# Fitting a minibinder to an mRNA interferase

Our target was an mRNA interferase, a bacterial toxin of the kind that cuts RNA. The site was a largely hydrophobic surface formed by two helical stretches and neighboring loops, bordered by charged residues.

Here is the target sequence: MKRGDVYMVDLEPTHGREQRGHRPVVIVSPDAFNQATQLPVVAPITNGGDFARRIGFAVPLEGTSTSGVIRCDQPRVLDLKARNGRRIETLPPEIMDEVLARLATLFE

And here is the starting binder, with 75 residues and three helices: MTLKEAKKLLEVMEKVLKSGKGDKIDRAIFKIVLIQLKEDAEDSDDDEDYKEYQKIAKRAQKLLKKAKKRKKKKK

Predicted complex (target, then binder):
């Protein structure tokens, strides 16, 4: 588990049989933290995020396999193993720099 | 997260912040952990667990304040 890794995770059981409850998240916590705790901090990736876009906390994904925006206003601690997490890709450093910059300003 | 996990997170935060490597981004990540810890305290059904979560949260907040105060006046 490394910072910038995108995982597909199972968050909630769906009450339908047509959809999988898989959601992409990106790891934002440092590698040493992830190794020591096994509880990374992640930001969700969604297609919506109108509020996050309005306040400048949505970072768009371009040139990646995963589509949508990274919601830097909604980070949380998540147990990826308990959620059947599967690594999809690692985001380029340019996108991660923007994500981390927004996280750093979240509490100023 | 459980109390066991919260105690582990606190240990890691202390290690990073005392090493002098805790930068602005690291402190933001740890603040997110602190917020979630406070939420888990509110969800606890046991008064003893609530008190333990609060104790851990206060320690984490103190570490973050010390790290901010020791912020380096570097280039």
């Amino acid at each position: 588990m490394k910072r910038g890794d995108v995982y597909m995770v199972d968050l909630e059981p769906t009450h339908g049989r047509e959809q999988r409850g898989h959601r992409p998240v990106v790891i934002v916590s440092p590698d040493a933290f992830n190794q020591a705790t096994q509880l990374p901090v992640v930001a969700p990736i969604t297609n919506g995020g109108d509020f996050a876009r309005r306040i400048g906390f949505a970072v768009p994904l371009e040139g990646t396999s995963t589509s949508g925006v990274i919601r830097c206003d909604q980070p949380r601690v998540l147990d990826l193993k308990a959620r059947n997490g599967r690594r999809i890709e690692t985001l380029p450093p340019e996108i991660m720099d923007e994500v981390l910059a927004r996280l750093a300003t979240l509490f100023e | 997260m459980t109390l066991k996990e919260a105690k582990k997170l606190l240990e890691v935060m202390e290690k990073v912040l005392k090493s002098g490597k805790g930068d602005k981004i690291d402190r933001a990540i740890f603040k997110i952990v602190l917020i979630q810890l406070k939420e888990d305290a509110e969800d606890s059904d046991d008064d003893e667990d609530y008190k333990e979560y609060q104790k851990i949260a206060k320690r984490a907040q103190k570490l973050l304040k010390k790290a901010k105060k020791r912020k380096k006046k570097k280039k």

Every structure and every effect on binding came from a model's predictions, and nothing was measured. A script made each mutant from the best design so far, which we will call the reference.

## Around the target's Phe33 and Phe107

At the outset, the binder's first helix lay against the target's Phe33, Ala36, Thr37 and Leu39. Its second helix also touched that phenylalanine, and met the target's Leu100, Ala104, Phe107 and Val77.

We began with alanine in place of Lys8, serine in place of Asp26 and arginine in place of Lys31. The lysines had rested on the target's Ala36 and Phe107 respectively, while the aspartate grazed its Arg3 and Pro30. The predicted interaction lost strength against the reference. Arg31 kept the phenylalanine contact, but Ala8 had no lasting partner and Ser26 only brushed the proline. Shortening those side chains may have been costly, though the three effects could not be separated.

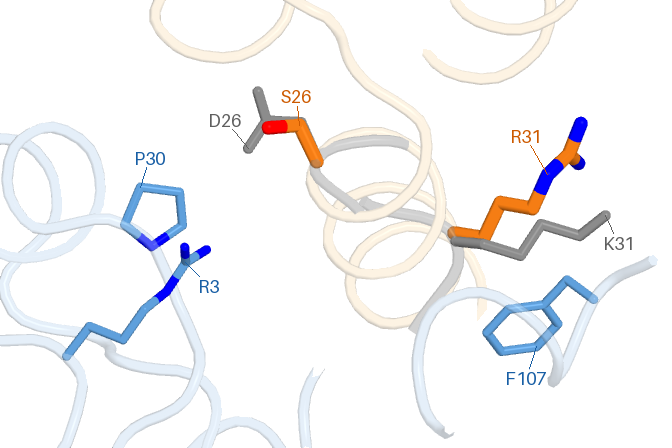
Arginine in place of Lys31 and serine in place of Asp26, with old side chains gray, new ones orange, and the target's Arg3, Pro30 and Phe107 blue. Only one of the repeated predictions is pictured each time, with dashes for its possible hydrogen bonds; only those that persist from model to model count as bonds in the text.

Next came valine in place of Phe30, whose ring lay against the target's Phe33. For predicted binding, this was inconsequential, and the reference stayed. Val30 made no consistent contact, but the binder's Val16 now reached the same target ring, perhaps compensating.

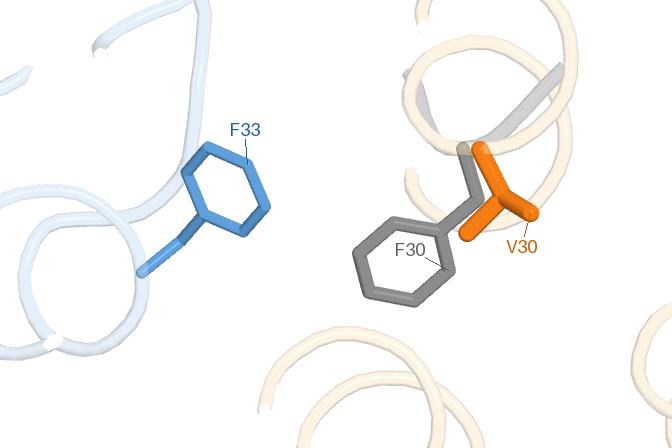
Valine in place of Phe30, beside the target's Phe33.

Then we had glutamine in place of Val12, a first-helix residue touching the target's Phe33 and Thr37. The model expected binding to hold, and the mutant was not kept. Glutamine retained both partners and added the target's Ala36, while the binder's Asp26 formed a salt bridge with target Arg3. Notice that extra contacts did not guarantee a better prediction.

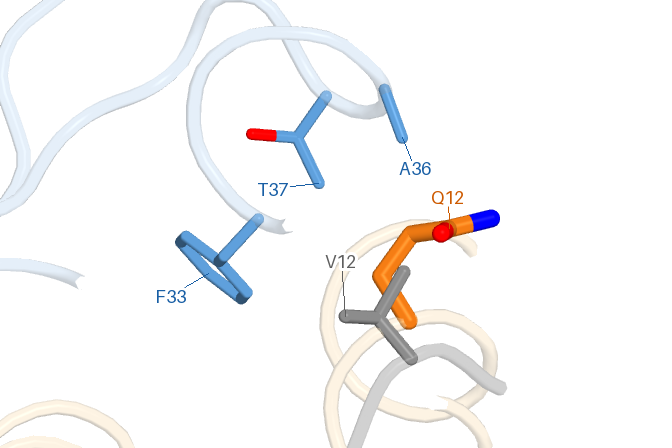
Glutamine in place of Val12, with the target's Phe33, Ala36 and Thr37.

Another mutant carried phenylalanine in place of both Glu5 and Lys31. The glutamate had touched the target's Leu39, near the like-charged Asp79, and the lysine its Phe107. The pair hurt predicted binding badly. The model could not place the binder with confidence, leaving no contacts to interpret. Either rigid ring may have been hard to accommodate.

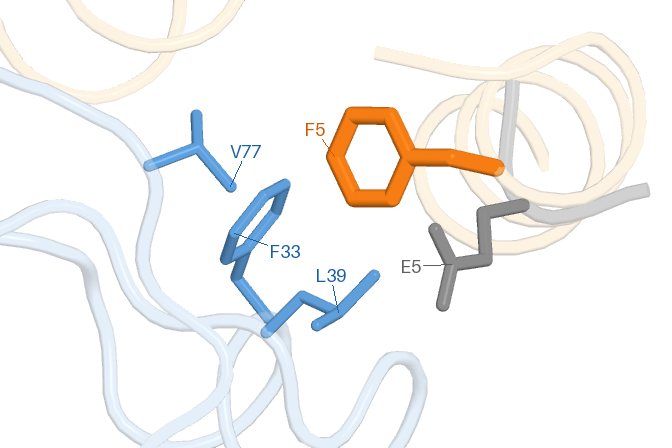
Phenylalanine in place of Glu5, with the target's Phe33, Leu39 and Val77.

Now consider serine in place of Ala28 with alanine in place of Ile32, a turn apart on the second helix. Both old residues had touched the target's Phe107, and the isoleucine also met its Val41 and Pro75. The modelled interaction gained strength, and this mutant became the reference.

The binder's Ser28 hydrogen-bonded to the backbone of target Leu103 and Ala104, while Ala32 kept the proline and phenylalanine contacts. Elsewhere, the binder's Leu9 reached target Val77, Ile25 reached target Ala104, and Asp26 paired with target Arg3. Less bulk may have let the helix settle where a small hydroxyl could reach the backbone, but neither replacement was tested alone.

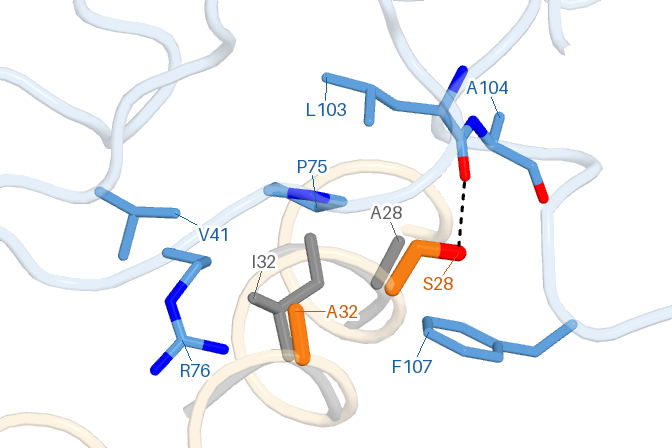
Alanine in place of Ile32 and serine in place of Ala28, with target residues including Val41, Pro75, Leu103, Ala104 and Phe107.

## The flanks at the target's Leu39 and Ala104

Onto that design went aspartate in place of Glu5, leucine in place of Ala60 and arginine in place of Lys74. Only the glutamate had a steady target contact, with Leu39, near Asp79. The combination was predicted to be beneficial, and all three entered the reference. Asp5 had the same neighbors, like charge included, and the two third-helix residues stayed off the target. The contacts did not explain the gain.

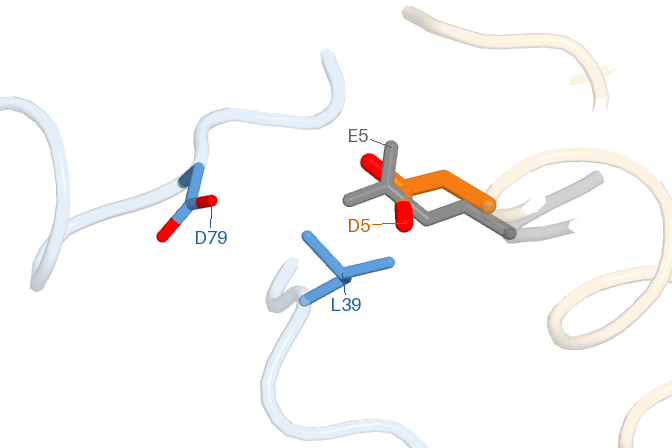
Aspartate in place of Glu5, near the target's Leu39 and Asp79.

What about serine in place of Ile25, which lay against the target's Leu100 and Ala104? Binding was expected to stay level, so isoleucine remained. Serine touched both partners, suggesting that a large hydrophobic group was dispensable here. The target's Phe107 traded contact with binder Ala32 for Ser28, and binder Ile29 reached target Leu103.

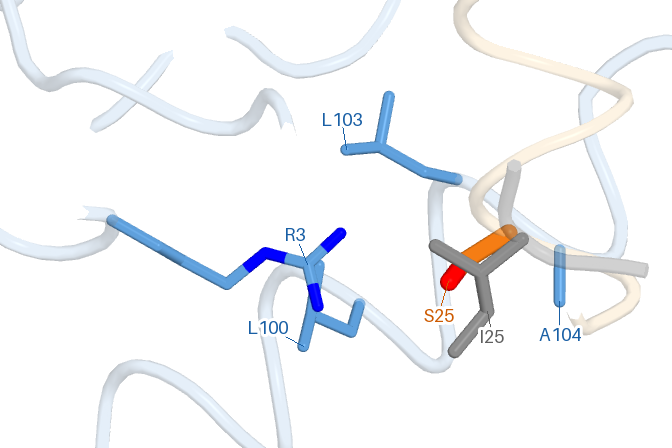
Serine in place of Ile25, with the target's Arg3, Leu100, Leu103 and Ala104.

The first helix then received glutamine in place of Asp5, methionine in place of Lys8 and isoleucine in place of Val12. On the target, the aspartate had touched Leu39, the lysine Thr37, and the valine Phe33, Ala36 and Thr37. Together the replacements hurt computed binding. Gln5 hydrogen-bonded to target Asp79 and Met8 added target Leu39, but Ile12 lost target Phe33. Poorer packing on that ring may have outweighed relief from charge repulsion.

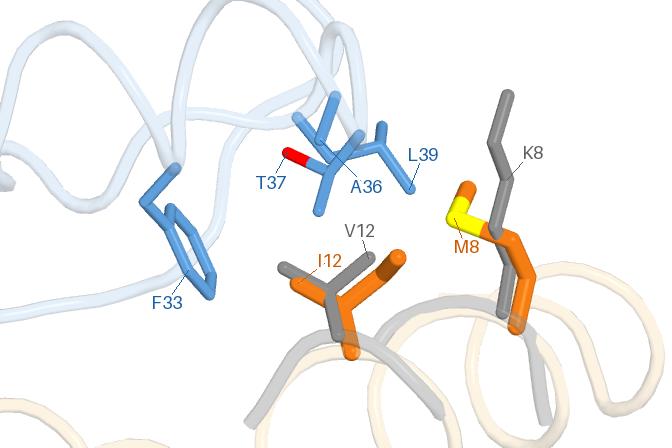
Isoleucine in place of Val12 and methionine in place of Lys8, with the target's Phe33, Ala36, Thr37 and Leu39.

Back on the second helix came isoleucine in place of Ser28, the residue bonded to the backbone of target Leu103 and Ala104. The predicted interaction was weaker than the reference's. Isoleucine touched both residues, plus the target's Phe107 and Glu108, but the hydrogen bonds disappeared. This spot apparently suited a small hydrogen-bond donor better than a branched hydrocarbon.

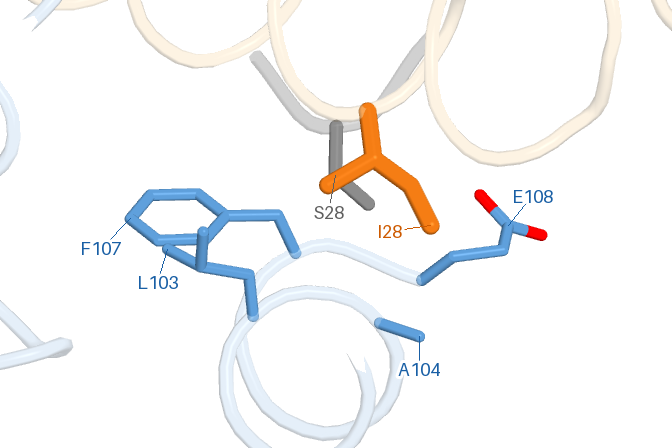
Isoleucine in place of Ser28, with the target's Leu103, Ala104, Phe107 and Glu108.

## The hydrophobic center and its charged border

The following mutant had tyrosine in place of Leu9, arginine in place of Met13 and aspartate in place of Glu39. The leucine had nestled among the target's Phe33, Thr37, Leu39 and Val77. The methionine shared that phenylalanine, and the glutamate formed a salt bridge with target Arg76. For modelled binding, the set was very harmful, and no reliable arrangement emerged. Bulk and charge in a hydrophobic patch, or a shorter reach to the target's arginine, were all plausible causes.

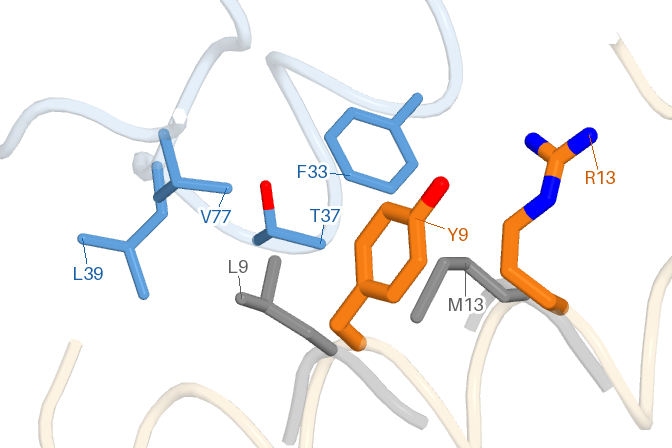
Tyrosine in place of Leu9 and arginine in place of Met13, laid onto the earlier design's pose beside the target's Phe33, Thr37, Leu39 and Val77.

At the border we had serine in place of Lys24, which paired with the target's Glu108, and glutamine in place of Lys31, which leaned on its Phe107. The model expected binding to hold, and the reference stood. Ser24 only skimmed the target, while Gln31 kept the ring contact, joined by Ser28. The binder's Met13 contact and Asp26 salt bridge also lapsed. Neither lost salt bridge seemed essential.

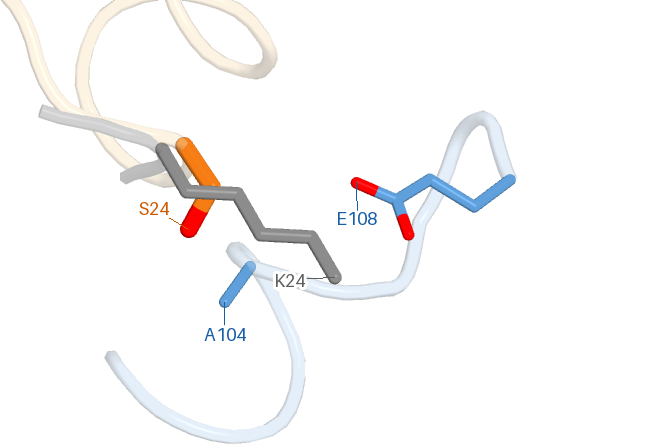
Serine in place of Lys24, near the target's Ala104 and Glu108.

Now take leucine in place of Ile29, which sat against the target's Val28, Ser29 and Val41. This replacement helped predicted binding and was carried into the reference. Leucine kept the first two partners and exchanged target Val41 for Leu103, while the binder's Ser28 gained target Phe107. The binder's Met1 and Met13 contacts and Asp26 salt bridge were lost. Since the two side chains are isomers, the likely reason was shape: branching farther from the backbone may have fitted this hollow better.

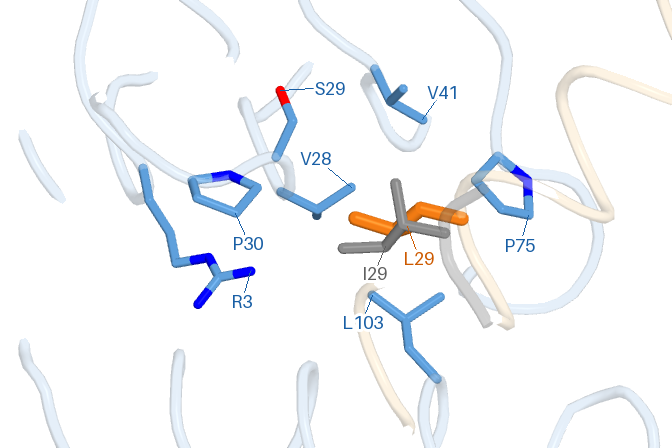
Leucine in place of Ile29, with target residues including Val28, Ser29, Val41 and Leu103.

## The rim at the target's Thr37 and beyond

We returned to the first helix with threonine in place of Lys8, which now lay against the target's Thr37 and hydrogen-bonded to its backbone. The computed interaction kept the strength of the reference, which stayed unchanged. Threonine hardly reached that partner, suggesting that the bond had contributed little.

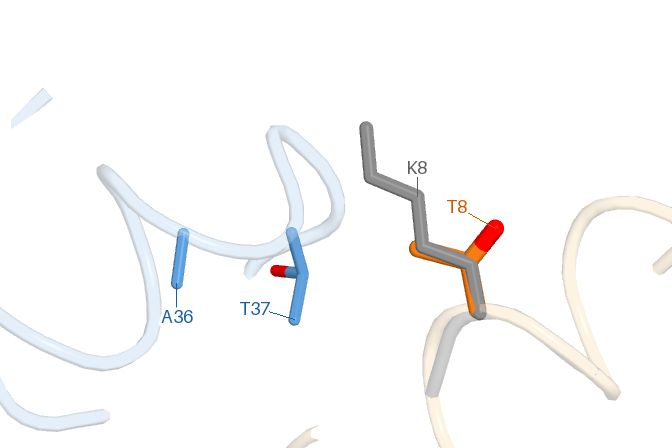
Threonine in place of Lys8, beside the target's Ala36 and Thr37.

Arginine in place of Lys8 altered the same contact while preserving the charge. It was predicted to be inconsequential, and lysine stayed. Arginine, too, only grazed target Thr37. At an edge like this, water may satisfy the backbone about as well as a side chain can.

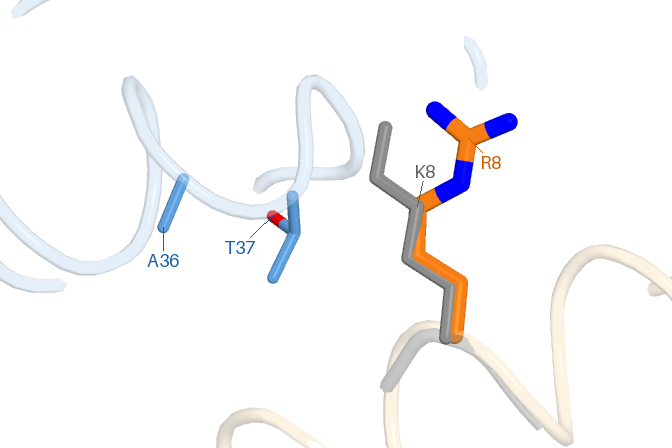
Arginine in place of Lys8, beside the target's Ala36 and Thr37.

Then came serine in place of Ala6 on the first helix, with arginine in place of Tyr50 and leucine in place of Ile56 on the third. None had a persistent target contact. Expected binding held steady, and none was retained. The new residues also stayed clear of the target, probably explaining the result, although target Val77 exchanged the binder's Val33 for its Met1.

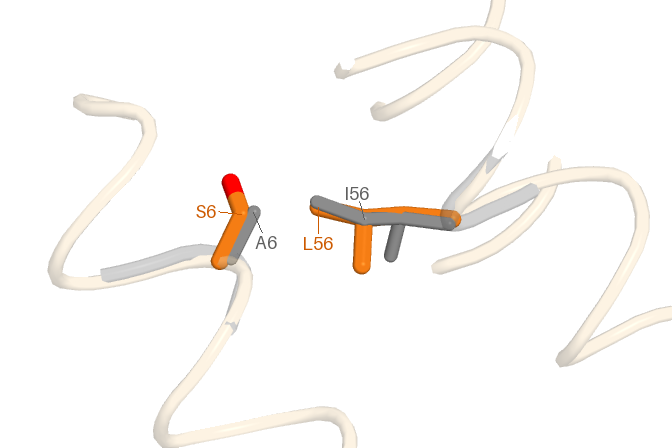
Serine in place of Ala6 and leucine in place of Ile56, with no target residue near enough to draw.

## Across the two aromatic patches

Another combination put tyrosine in place of Leu9, methionine in place of Ile25 and tyrosine in place of Phe30. The leucine had filled the space among the target's Phe33, Thr37, Leu39 and Val77, the isoleucine met its Leu100 and Ala104, and the phenylalanine its Phe33. These replacements severely hurt predicted binding, and the binder's placement became uncertain. Both mutants containing Tyr9 fared this way, hinting that its ring was too large for the pocket, though it was never tested alone.

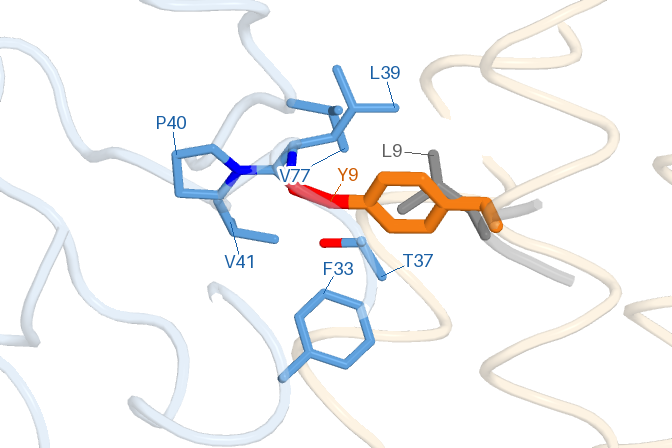
Tyrosine in place of Leu9, with target residues including Phe33, Thr37, Leu39 and Val77.

Next were leucine in place of Arg27, on the second helix, and glycine in place of Asp45, in a loop. Neither original residue had steadily touched the target. The modelled interaction lost strength. Leu27 actually gained contact with target Phe107, so the contacts offered no explanation. A change in the binder's own stability was one possibility.

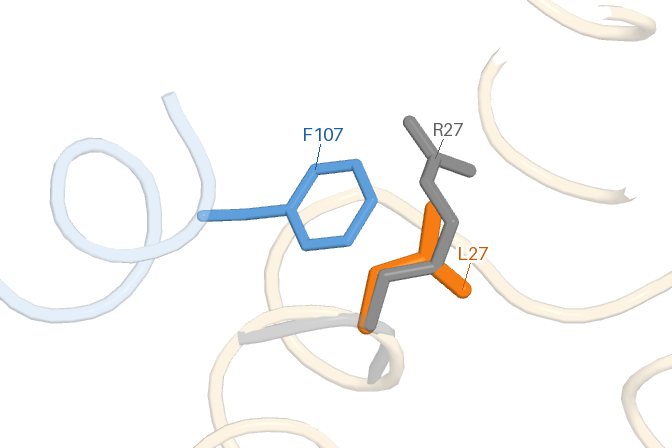
Leucine in place of Arg27, beside the target's Phe107.

We also had valine in place of Asp5, serine in place of Val12 and glutamate in place of Lys31. Their target partners had been Leu39 for the aspartate, Phe33, Ala36 and Thr37 for the valine, and Phe107 for the lysine. The model expected binding to fall sharply. Val5 and Glu31 kept their packing partners, but Ser12 retained only target Phe33. Thinner packing there, or a new negative charge toward the target's Glu108, could have been responsible.

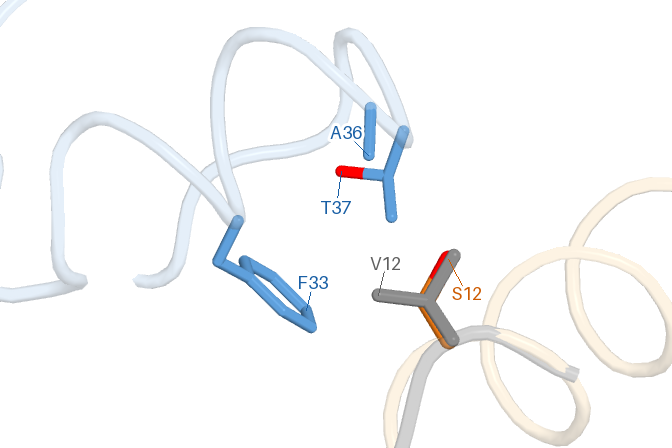
Serine in place of Val12, with the target's Phe33, Ala36 and Thr37.

## The interface as a whole

The best design was the reference that acquired Leu29, on top of Ser28, Ala32, Asp5, Leu60 and Arg74. It was predicted to bind far better than the starting design, through a confidently modelled interface.

Its sequence was: MTLKDAKKLLEVMEKVLKSGKGDKIDRSLFKAVLIQLKEDAEDSDDDEDYKEYQKIAKRLQKLLKKAKKRKKKRK

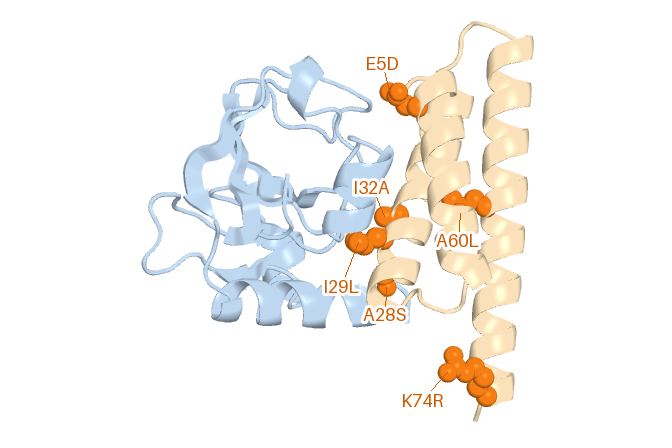
The whole final complex, with the target pale blue, the binder pale orange, and side chains that differ from the start as orange spheres.

So what did this target want? The predictions favored well-fitted aliphatic side chains at the center: leucine at binder position 9 among the target's Phe33, Thr37, Leu39 and Val77, and leucine at 29 against its Val28 and Leu103. Beside target Phe107 they favored a small pair, serine at binder position 28 to bond with the target backbone and alanine at 32. Position 12 accepted valine or glutamine, both spanning the target's Phe33 and Thr37. The binder's Gln36 and Glu39 supplied polar links to the backbone of target Val77 and to Arg76, though their worth was never isolated, and neither was that of Asp5.

Binder positions 8, 24, 25 and 30 each tolerated a smaller residue, and 31 accepted glutamine. The predictions argued against isoleucine at 28 and, less certainly because these came in combinations, against tyrosine at 9, serine or isoleucine at 12, arginine at 13, phenylalanine at 5 or 31, and glutamate at 31. Overall, they favored fitting the shape of this surface over adding bulk or collecting contacts.